Target, a DUF4440 domain-containing protein from Spirosoma: MKTDVILDQDEVAIQQIFSQLATAWNTGDAVAFGQCLTKDCDYVTFTGQHIKGRQENQQIHHDLFNSWALKGSILHAGSEPPTIAFLSDAIALIHSTGTIQLRFQKKPPIDRLSIQTTVLIKTGDGWKVRAFHNCRVQKPGLFQRLLMAFKSK

Starting binder, a nanobody (VHH): QVQLVESGGGSVQAGGSLRLSCAASGTTGDIYTAGWFRQAPGKEREGVAALIVLWGTAYYADSVKGRFTVSLDNAKNTVYLQMNSLKPEDTALYYCAADLKKDTPPTPSSVTEYWGQGTQVTVSA

Structure prediction before any mutation:
């Protein structure tokens, strides 16, 4: 009973971090985005760029949020709920999906879906993102599937 | 001082192709994001394509997906829009927009948005 209550509280807190990240993106608030991270967070973008620490992360997201392309963009969670695995009372491993909709698009672009592996740690200030690794979900198109069939024969 | 210079517009028949160019001049910065808008007479301006250089990723409006391709030549600071299988509904003034980012490592750079003057694309039936 007590253990179940603690896990429920931590699970809610972790979900709130992801909600705060989305809100920060959707309002273009790089400082709020960075406050979800530990000071020494390791953040890997889907292109393999390793952003080291909160301060660098905040500046990169500030530039993105103020760029013509990403101004007014919306971060959408994927249709499947994130998975949460507690590695300890203070460490959680999360997998989630999402996509970014640009302001001129009428629908979230499913062909730009990404999957994230996220490590959160419980600090004195609550749960924070310690590591984030983003990966573009790529599904081969018809031509690519035909090409792969040729190569496999 | 910074100028976005568009070129490549013109008239073609349906099914034809055109390649628009948008060259950034008067700057030491690099293109950070770029995109194309279009506006037909009597219609609202709509986004067509965007390129986010940091992500190596292009985004398209549904109406042009599969027919249009945005790309970048970093050496020339020029963004392109390849338009294939053109339709009469593609007739519009096409505008380029770009953010230029000064390369000042290790410090974060500044990003400034610029707009082109527009180039006419006319597609006849």
């Amino acid at each position: 009973m007590k253990t179940d209550v603690i896990l429920d509280q931590d699970e809610v807190a972790i979900q709130q971090i992801f909600s705060q990240l989305a809100t920060a993106w959707n309002t273009g608030d790089a400082v709020a985005f960075g406050q979800c991270l530990t000071k020494d967070c390791d953040y890997v973008t889907f292109t393999g760029q390793h952003i080291k620490g909160r301060q660098e992360n905040q500046q990169i997201h500030h530039d993105l949020f103020n760029s013509w392309a990403l101004k007014g963009s919306i971060l959408h969670a994927g249709s499947e709920p994130p998975t949460i695995a507690f590695l300890s009372d203070a460490i959680a491993l999360i997998h989630s999906t999402g996509t970014i909709q640009l302001r001129f698009q009428k629908k979230p672009p499913i062909d730009r879906l990404s999957i994230q592996t996220t490590v959160l740690i419980k600090t004195g200030d609550g749960w924070k993102v310690r590591a984030f690794h983003n990966c573009r979900v790529q599904k081969p198109g018809l031509f690519q599937r035909l090409l792969m069939a040729f190569k496999s024969k | 001082q910074v100028q976005l210079v568009e070129s490549g517009g013109g008239s073609v028949q349906a099914g034809g192709s055109l390649r628009l160019s948008c060259a950034a001049s008067g700057t030491t910065g690099d293109i950070y994001t770029a995109g194309w808008f279009r506006q037909a007479p009597g219609k609202e301006r709509e986004g067509v394509a965007a390129l986010i250089v940091l992500w190596g990723t292009a985004y398209y409006a549904d109406s042009v997906k599969g027919r249009f391709t945005v790309s970048l030549d970093n050496a020339k600071n020029t963004v392109y829009l390849q338009m294939n299988s053109l339709k009469p509904e593609d007739t519009a003034l096409y505008y380029c927009a770009a953010d230029l980012k000064k390369d000042t490592p290790p410090t974060p750079s500044s990003v400034t948005e610029y707009w082109g003057q527009g180039t006419q694309v006319t597609v006849s039936a």

Numbering runs sequentially along each chain, without an antibody scheme. The site combines the target's stretch from Asp63 to Leu70, a patch including Trp25, Phe46 and Ile100, and a loop from Leu102 to Arg112. All three binder CDRs and some framework residues meet it.

Every structure and outcome here is a computational prediction, and none is measured. Each mutant is built on and compared with the reference, the best design so far. Substitutions are always in the binder.

## Mutant 1: all three CDRs

Problem. Histidine goes in place of Tyr32, tryptophan in place of Ala50, lysine in place of Leu54 and tyrosine in place of Pro108. On the target, Tyr32 contacts Asp63, Leu64 and Ser67, Ala50 meets Trp68 and Phe104, Leu54 touches Leu64, and Pro108 grazes Gln59. What happens?

Solution. The mutant ranks far worse, with no reliable binding pose. Tryptophan may crowd the target's aromatic rings, but no single substitution can be blamed.

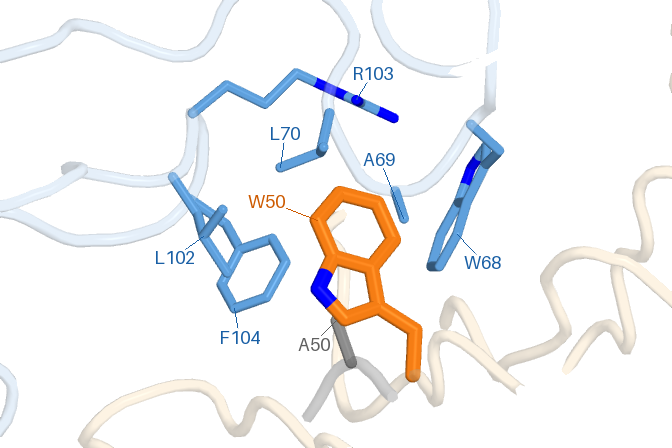
Tryptophan in place of Ala50 near target Trp68 and Phe104, with the old side chain gray, the new one orange and target residues blue. Here and below, any dashes link polar atoms that lie close in one sampled model; the text goes by what most predictions agree on, which may be fewer bonds.

## Mutant 2: position 113

Problem. Glu113 in CDR3 lies against target Trp68 and forms a salt bridge with target Lys71. How does asparagine in its place fare?

Solution. It ranks better and becomes the reference. Asn113 only brushes target Asn66, Ser67 and Trp68, while hydrogen bonds appear from the binder's Leu54 backbone to target Thr47 and from binder Ser109 to target Asp63. A shorter, neutral side chain may let the binder settle more closely, outweighing the lost salt bridge.

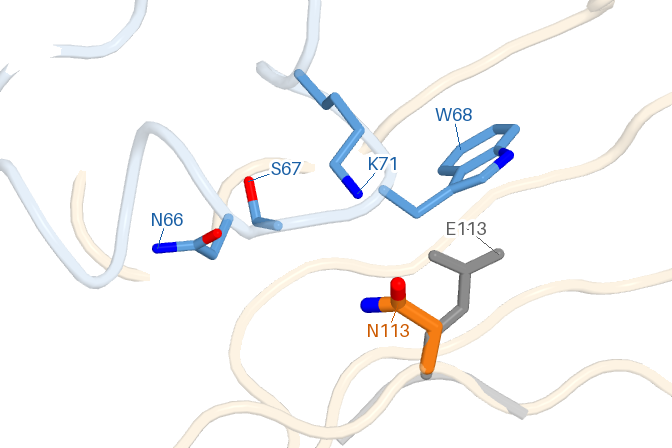
Asparagine in place of Glu113, with target Asn66, Ser67, Trp68 and Lys71.

## Mutant 3: position 50

Problem. Ala50 in CDR2 nestles against target Trp68 and Phe104. What does asparagine do in its place?

Solution. It is expected to reduce affinity sharply, and the complex becomes uncertain. The space beside these rings probably suits a small, nonpolar group, which also fits the result with tryptophan.

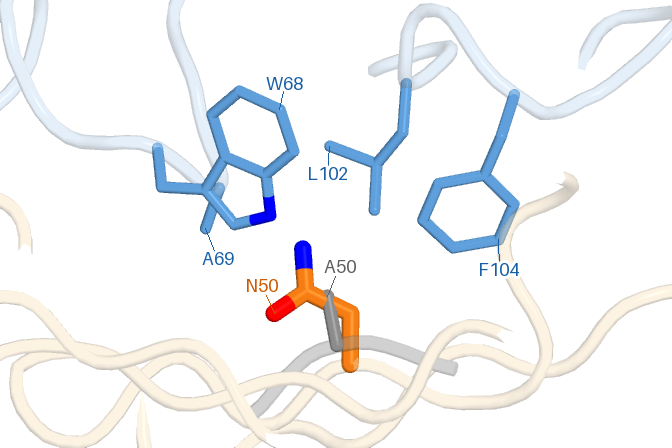
Asparagine in place of Ala50, with target Trp68 and Phe104.

## Mutant 4: positions 32, 52, 59 and 97

Problem. Asparagine replaces Tyr32, leucine replaces Tyr59, and tyrosines replace Ile52 and Ala97. On the target, Tyr32 contacts Asp63, Leu64 and Ser67 and hydrogen-bonds to the Leu64 backbone. Ile52 touches Ala69 and Leu70, Tyr59 meets Leu102, Gln105, Pro109 and Arg112, and Ala97 touches Trp68. What follows?

Solution. The mutant comes out far behind in the prediction, without a dependable pose. Lost aromatic packing and added bulk are both plausible causes.

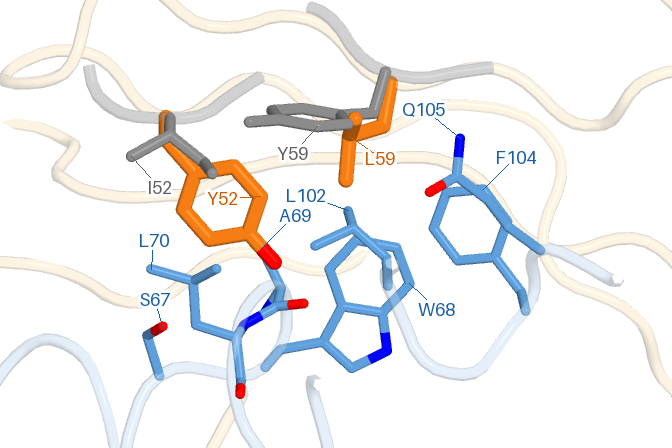
Leucine in place of Tyr59 and tyrosine in place of Ile52, laid onto the reference pose near target Ala69, Leu70 and Leu102.

## Mutant 5: position 109

Problem. Ser109 in CDR3 hydrogen-bonds to target Asp63. What does glycine in its place change?

Solution. The ranking is about the same, so the reference stays. Gly109 has no lasting target contact. Binder Leu54 gains packing on target Leu64, while binder Tyr32 loses target Ser67. The serine's hydrogen bond seems dispensable.

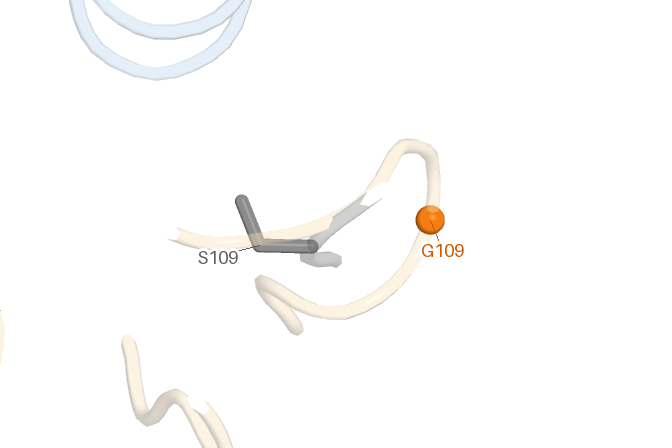
Glycine in place of Ser109, with the old binder laid onto the new pose and no target residue near enough to draw.

## Mutant 6: positions 32, 35, 56 and 99

Problem. Proline replaces Tyr32, arginine Gly35, leucine Gly56 and glutamate Asp99. On the target, Tyr32 holds Asp63, Leu64 and Ser67, and the glycines skim Trp68 and Thr47, respectively. Asp99 touches Ser67 and Trp68 and hydrogen-bonds to the Trp68 backbone. How does this set rank?

Solution. It ranks far worse, and its placement is unresolved. Proline could distort CDR1 and the longer side chains could clash, but their effects cannot be separated.

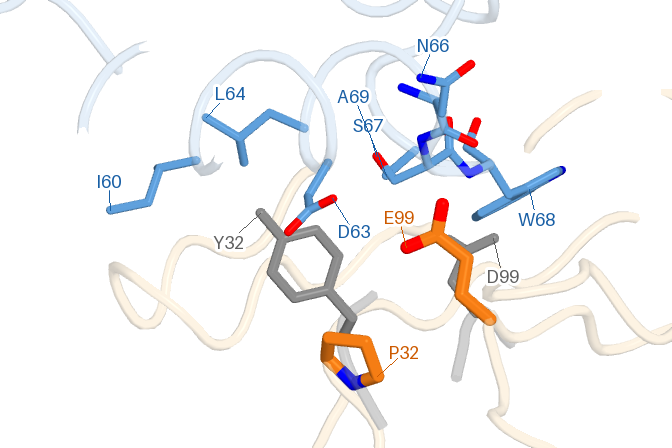
Glutamate in place of Asp99 and proline in place of Tyr32, laid onto the reference pose near target Asp63, Leu64, Ser67 and Trp68.

## Mutant 7: position 56

Problem. Gly56 in CDR2 makes only glancing contact with target Thr47. What is the effect of proline in its place?

Solution. Predicted affinity drops steeply, and no trustworthy pose emerges. So faint a contact cannot explain this. Glycine may allow a backbone turn that positions its neighbor, binder Trp55, against the target.

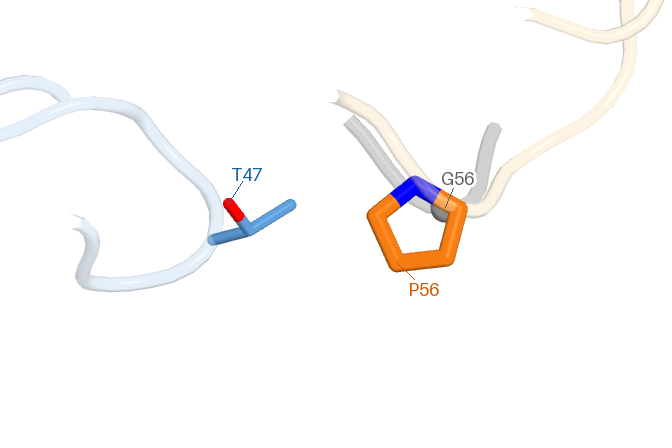
Proline in place of Gly56, with target Thr47.

## Mutant 8: position 59

Problem. Tyr59 in CDR2 rests on target Leu102, Gln105, Pro109 and Arg112. How does arginine in its place compare?

Solution. It falls far behind in the prediction. Arg59 hydrogen-bonds to the target's Ile100 backbone and still touches Leu102 and Arg112, but brings positive charge close to the latter. Binder Tyr60 and Ser109 lose hydrogen bonds to the target. Repulsion and the missing ring probably both contribute.

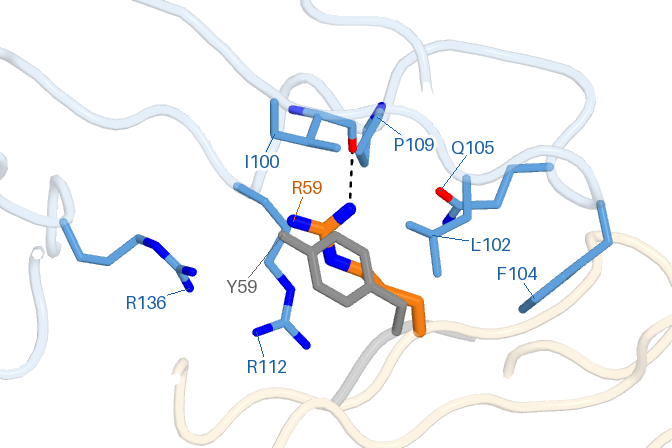
Arginine in place of Tyr59, with target Ile100, Leu102 and Arg112.

## Mutant 9: position 99

Problem. Asp99 in CDR3 touches target Ser67 and Trp68 and hydrogen-bonds to the latter's backbone. What about threonine in its place?

Solution. Threonine is expected to enhance affinity, and this mutant becomes the reference. It keeps the Ser67 contact and the hydrogen bond, though not the Trp68 packing. Binder Leu54 gains target Gln49 and Leu64, while binder Ser109 loses its bond to target Asp63. A neutral hydroxyl is probably easier to bury here than a carboxylate.

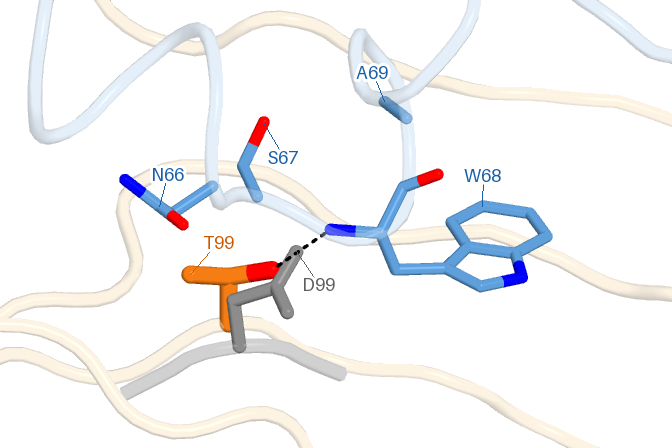
Threonine in place of Asp99, with target Ser67 and Trp68.

## Mutant 10: positions 32, 52, 107 and 109

Problem. Phenylalanine replaces Tyr32, valine Ile52, serine Thr107 and glycine Ser109. In the current reference, Tyr32 touches target Asp63, Ile52 touches target Leu70, Thr107 has no stable contact, and Ser109 grazes target His62. Where does the combination land?

Solution. It comes out ahead in the prediction, and all four substitutions carry forward. Phe32 spans target Asp63, Leu64 and Ser67, Val52 keeps Leu70, and the other two contribute little contact. Binder Thr33 gains a hydrogen bond to the target's Ala69 backbone and binder Phe37 meets target Trp68, although binder Pro108 loses its hydrogen bonds. Slightly smaller side chains may fit better, but the credit belongs to the group.

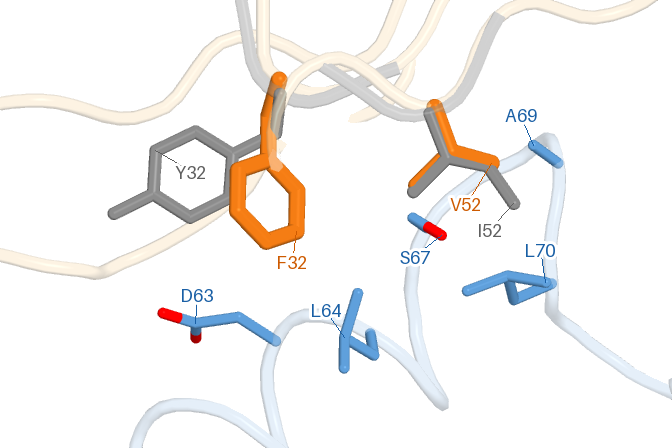
Phenylalanine in place of Tyr32 and valine in place of Ile52, with target Asp63, Leu64, Ser67 and Leu70.

## Mutant 11: position 113

Problem. Asn113 now hydrogen-bonds to the backbone of target Asn66 and Trp68 and lies against Ser67 and Trp68. What does methionine do in its place?

Solution. The mutant ranks far worse and cannot be placed with confidence. Methionine is longer and lacks the amide, so it probably leaves those backbone groups unpartnered.

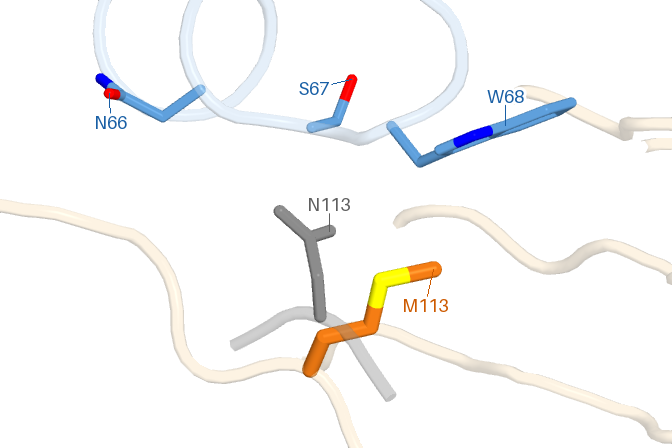
Methionine in place of Asn113, with target Asn66, Ser67 and Trp68.

## Mutant 12: position 33

Problem. Thr33 in CDR1 contacts target Ser67 and Ala69 and hydrogen-bonds to the Ala69 backbone. How does lysine in its place fare?

Solution. A large reduction in affinity is expected, with no clear pose. A long, charged side chain probably finds little room against this uncharged stretch.

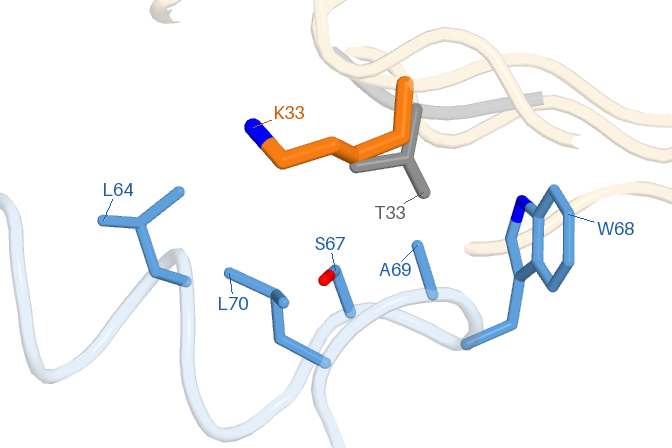
Lysine in place of Thr33, with target Ser67 and Ala69.

## Mutant 13: positions 30, 34, 109 and 113

Problem. Serine replaces both Asp30 and Gly109, proline replaces Ala34, and phenylalanine replaces Asn113. Asp30 has no persistent contact. On the target, Ala34 skims Trp68, Gly109 skims Gln59 and Asp63, and Asn113 bonds to the Asn66 and Trp68 backbone. What results?

Solution. The prediction puts it far behind and offers no firm pose. Losing the amide is a likely cause, given methionine's result, though proline could also disturb CDR1.

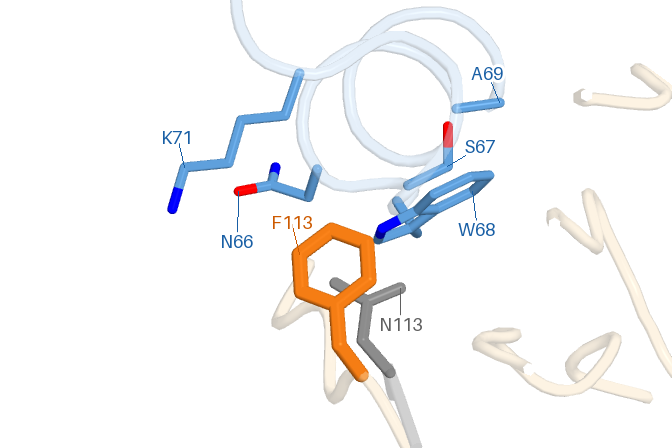
Phenylalanine in place of Asn113, laid onto the reference pose near target Asn66, Ser67 and Trp68.

## Mutant 14: position 113

Problem. Tyrosine goes in place of Asn113, the partner of target Asn66, Ser67 and Trp68. How does it rank?

Solution. It ranks far worse, again without a credible pose. Its hydroxyl can hydrogen-bond, but probably reaches too far on its bulky ring. Compactness seems to matter alongside polarity.

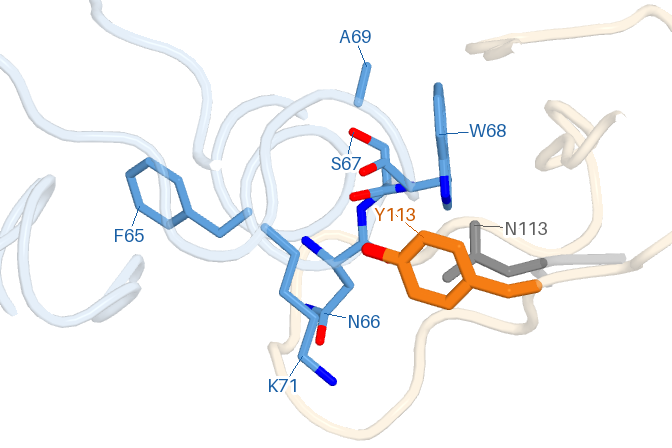
Tyrosine in place of Asn113, laid onto the reference pose near target Asn66, Trp68 and Lys71.

## Mutant 15: positions 33, 59, 110 and 111

Problem. Leucine replaces Thr33, arginine Tyr59, valine Ser110 and aspartate Val111. On the target, Thr33 holds Ser67 and Ala69, Tyr59 covers Leu102, Gln105, Pro109 and Arg112, Ser110 brushes Asp63, and Val111 contacts Asp63 and Asn66. What happens?

Solution. Predicted affinity falls greatly, and the pose is uncertain. Arg59 already fares poorly alone, and the new aspartate may repel target Asp63.

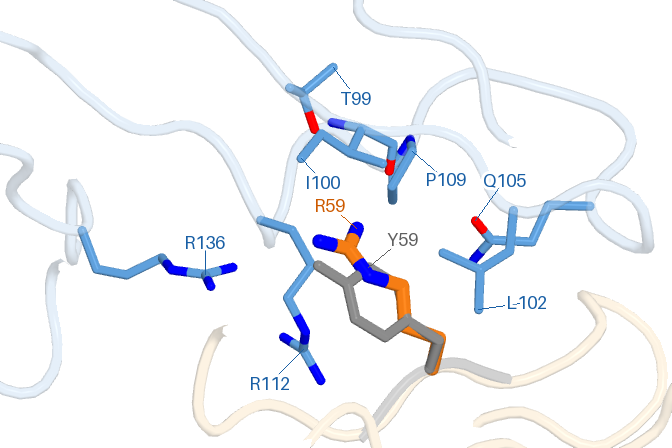
Arginine in place of Tyr59, laid onto the reference pose near target Leu102, Pro109 and Arg112.

## Mutant 16: positions 34, 57, 58 and 109

Problem. Arginine replaces Ala34, aspartate Thr57, glycine Ala58 and histidine Gly109. On the target, Thr57 touches Arg112 and hydrogen-bonds to Arg136, and the Ala58 backbone bonds to Arg112. Ala34 grazes Trp68, and Gly109 grazes Gln59 and Asp63. What is the net effect?

Solution. The mutant comes out far behind in the prediction. Asp57 forms salt bridges with both target arginines and Gly58 keeps the backbone bond, while Arg34 and His109 add little. However, binder Phe32 and Thr33 lose target Ser67, and Thr33 loses its hydrogen bond. The loosened CDR1 may outweigh the salt bridges, though the responsible substitution is unknown.

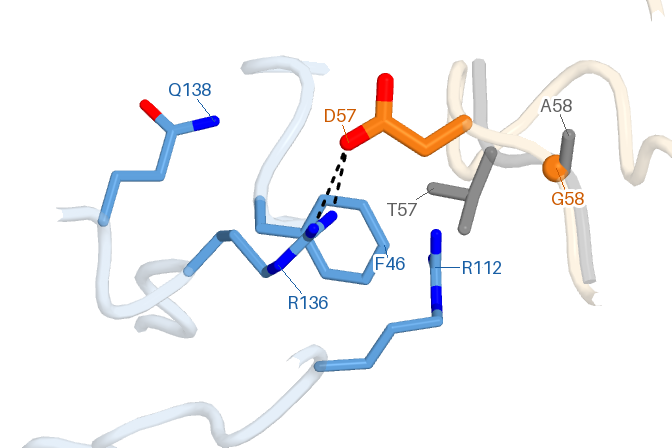
Aspartate in place of Thr57 and glycine in place of Ala58, with target Arg112 and Arg136.

## Mutant 17: position 59

Problem. What does isoleucine do in place of Tyr59, which spans target Leu102, Gln105, Pro109 and Arg112?

Solution. It ranks worse. Ile59 retains only Leu102. Binder Thr57 stops packing on target Arg112, and binder Ala58 and Tyr60 lose their backbone hydrogen bonds. With no charge introduced, this suggests that the ring's breadth and reach matter.

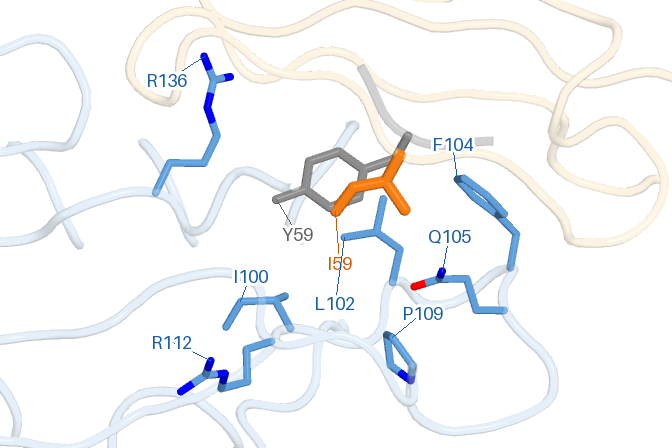
Isoleucine in place of Tyr59, with target Leu102, Gln105, Pro109 and Arg112.

## Mutant 18: position 57

Problem. Thr57 in CDR2 leans on target Arg112 and hydrogen-bonds to target Arg136. What follows with glycine in its place?

Solution. Glycine is expected to reduce affinity greatly. It only skims target Thr47 and Arg112. Binder Leu54 trades target Leu64 for Thr45 and Ile60, and binder Thr33 loses its hydrogen bond. Threonine probably helps hold CDR2 in position.

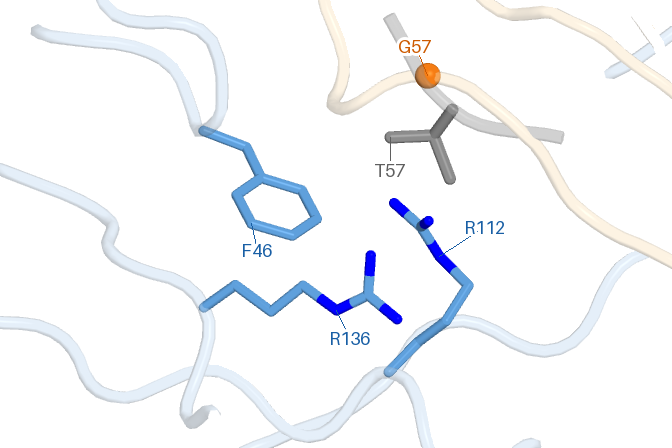
Glycine in place of Thr57, with target Arg112 and Arg136.

## The resulting design

Mutant 10 is the overall best, ranking far better than the start, with a confidently predicted interface. It carries Phe32, Val52, Thr99, Ser107, Gly109 and Asn113.

Final sequence: QVQLVESGGGSVQAGGSLRLSCAASGTTGDIFTAGWFRQAPGKEREGVAALVVLWGTAYYADSVKGRFTVSLDNAKNTVYLQMNSLKPEDTALYYCAATLKKDTPPSPGSVTNYWGQGTQVTVSA

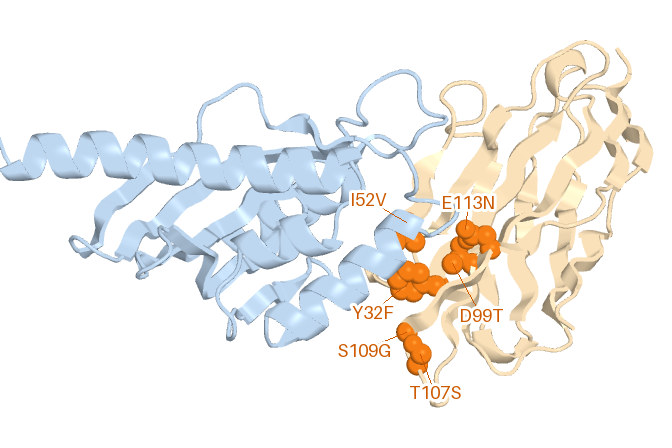
The final complex, with the target pale blue, the binder pale orange and side chains that differ from the start as orange spheres.

## What this target wants

Along the target's Asn66 to Ala69 backbone, the predictions favor compact, neutral hydrogen-bonding side chains: binder Thr33, Thr99 and Asn113. Target Trp68 is surrounded by binder Phe37, Ala50, Ala97 and Trp115, and position 50 appears to need a small, nonpolar residue.

The favored design also has aromatic rings at three other places. Binder Phe32 covers target Asp63, Leu64 and Ser67. Binder Trp55, never varied, meets target Trp25, Phe46, Leu64, Leu70 and Ile100. Binder Tyr59 spans the target loop from Leu102 to Arg112, supported by binder Thr57 beside the target's arginines.

The predictions disfavor bulk at binder position 113, lysine at 33, proline for Gly56, glycine at 57 and positive charge at 59. They tolerate serine or glycine at 109, and they do not reliably reward salt bridges.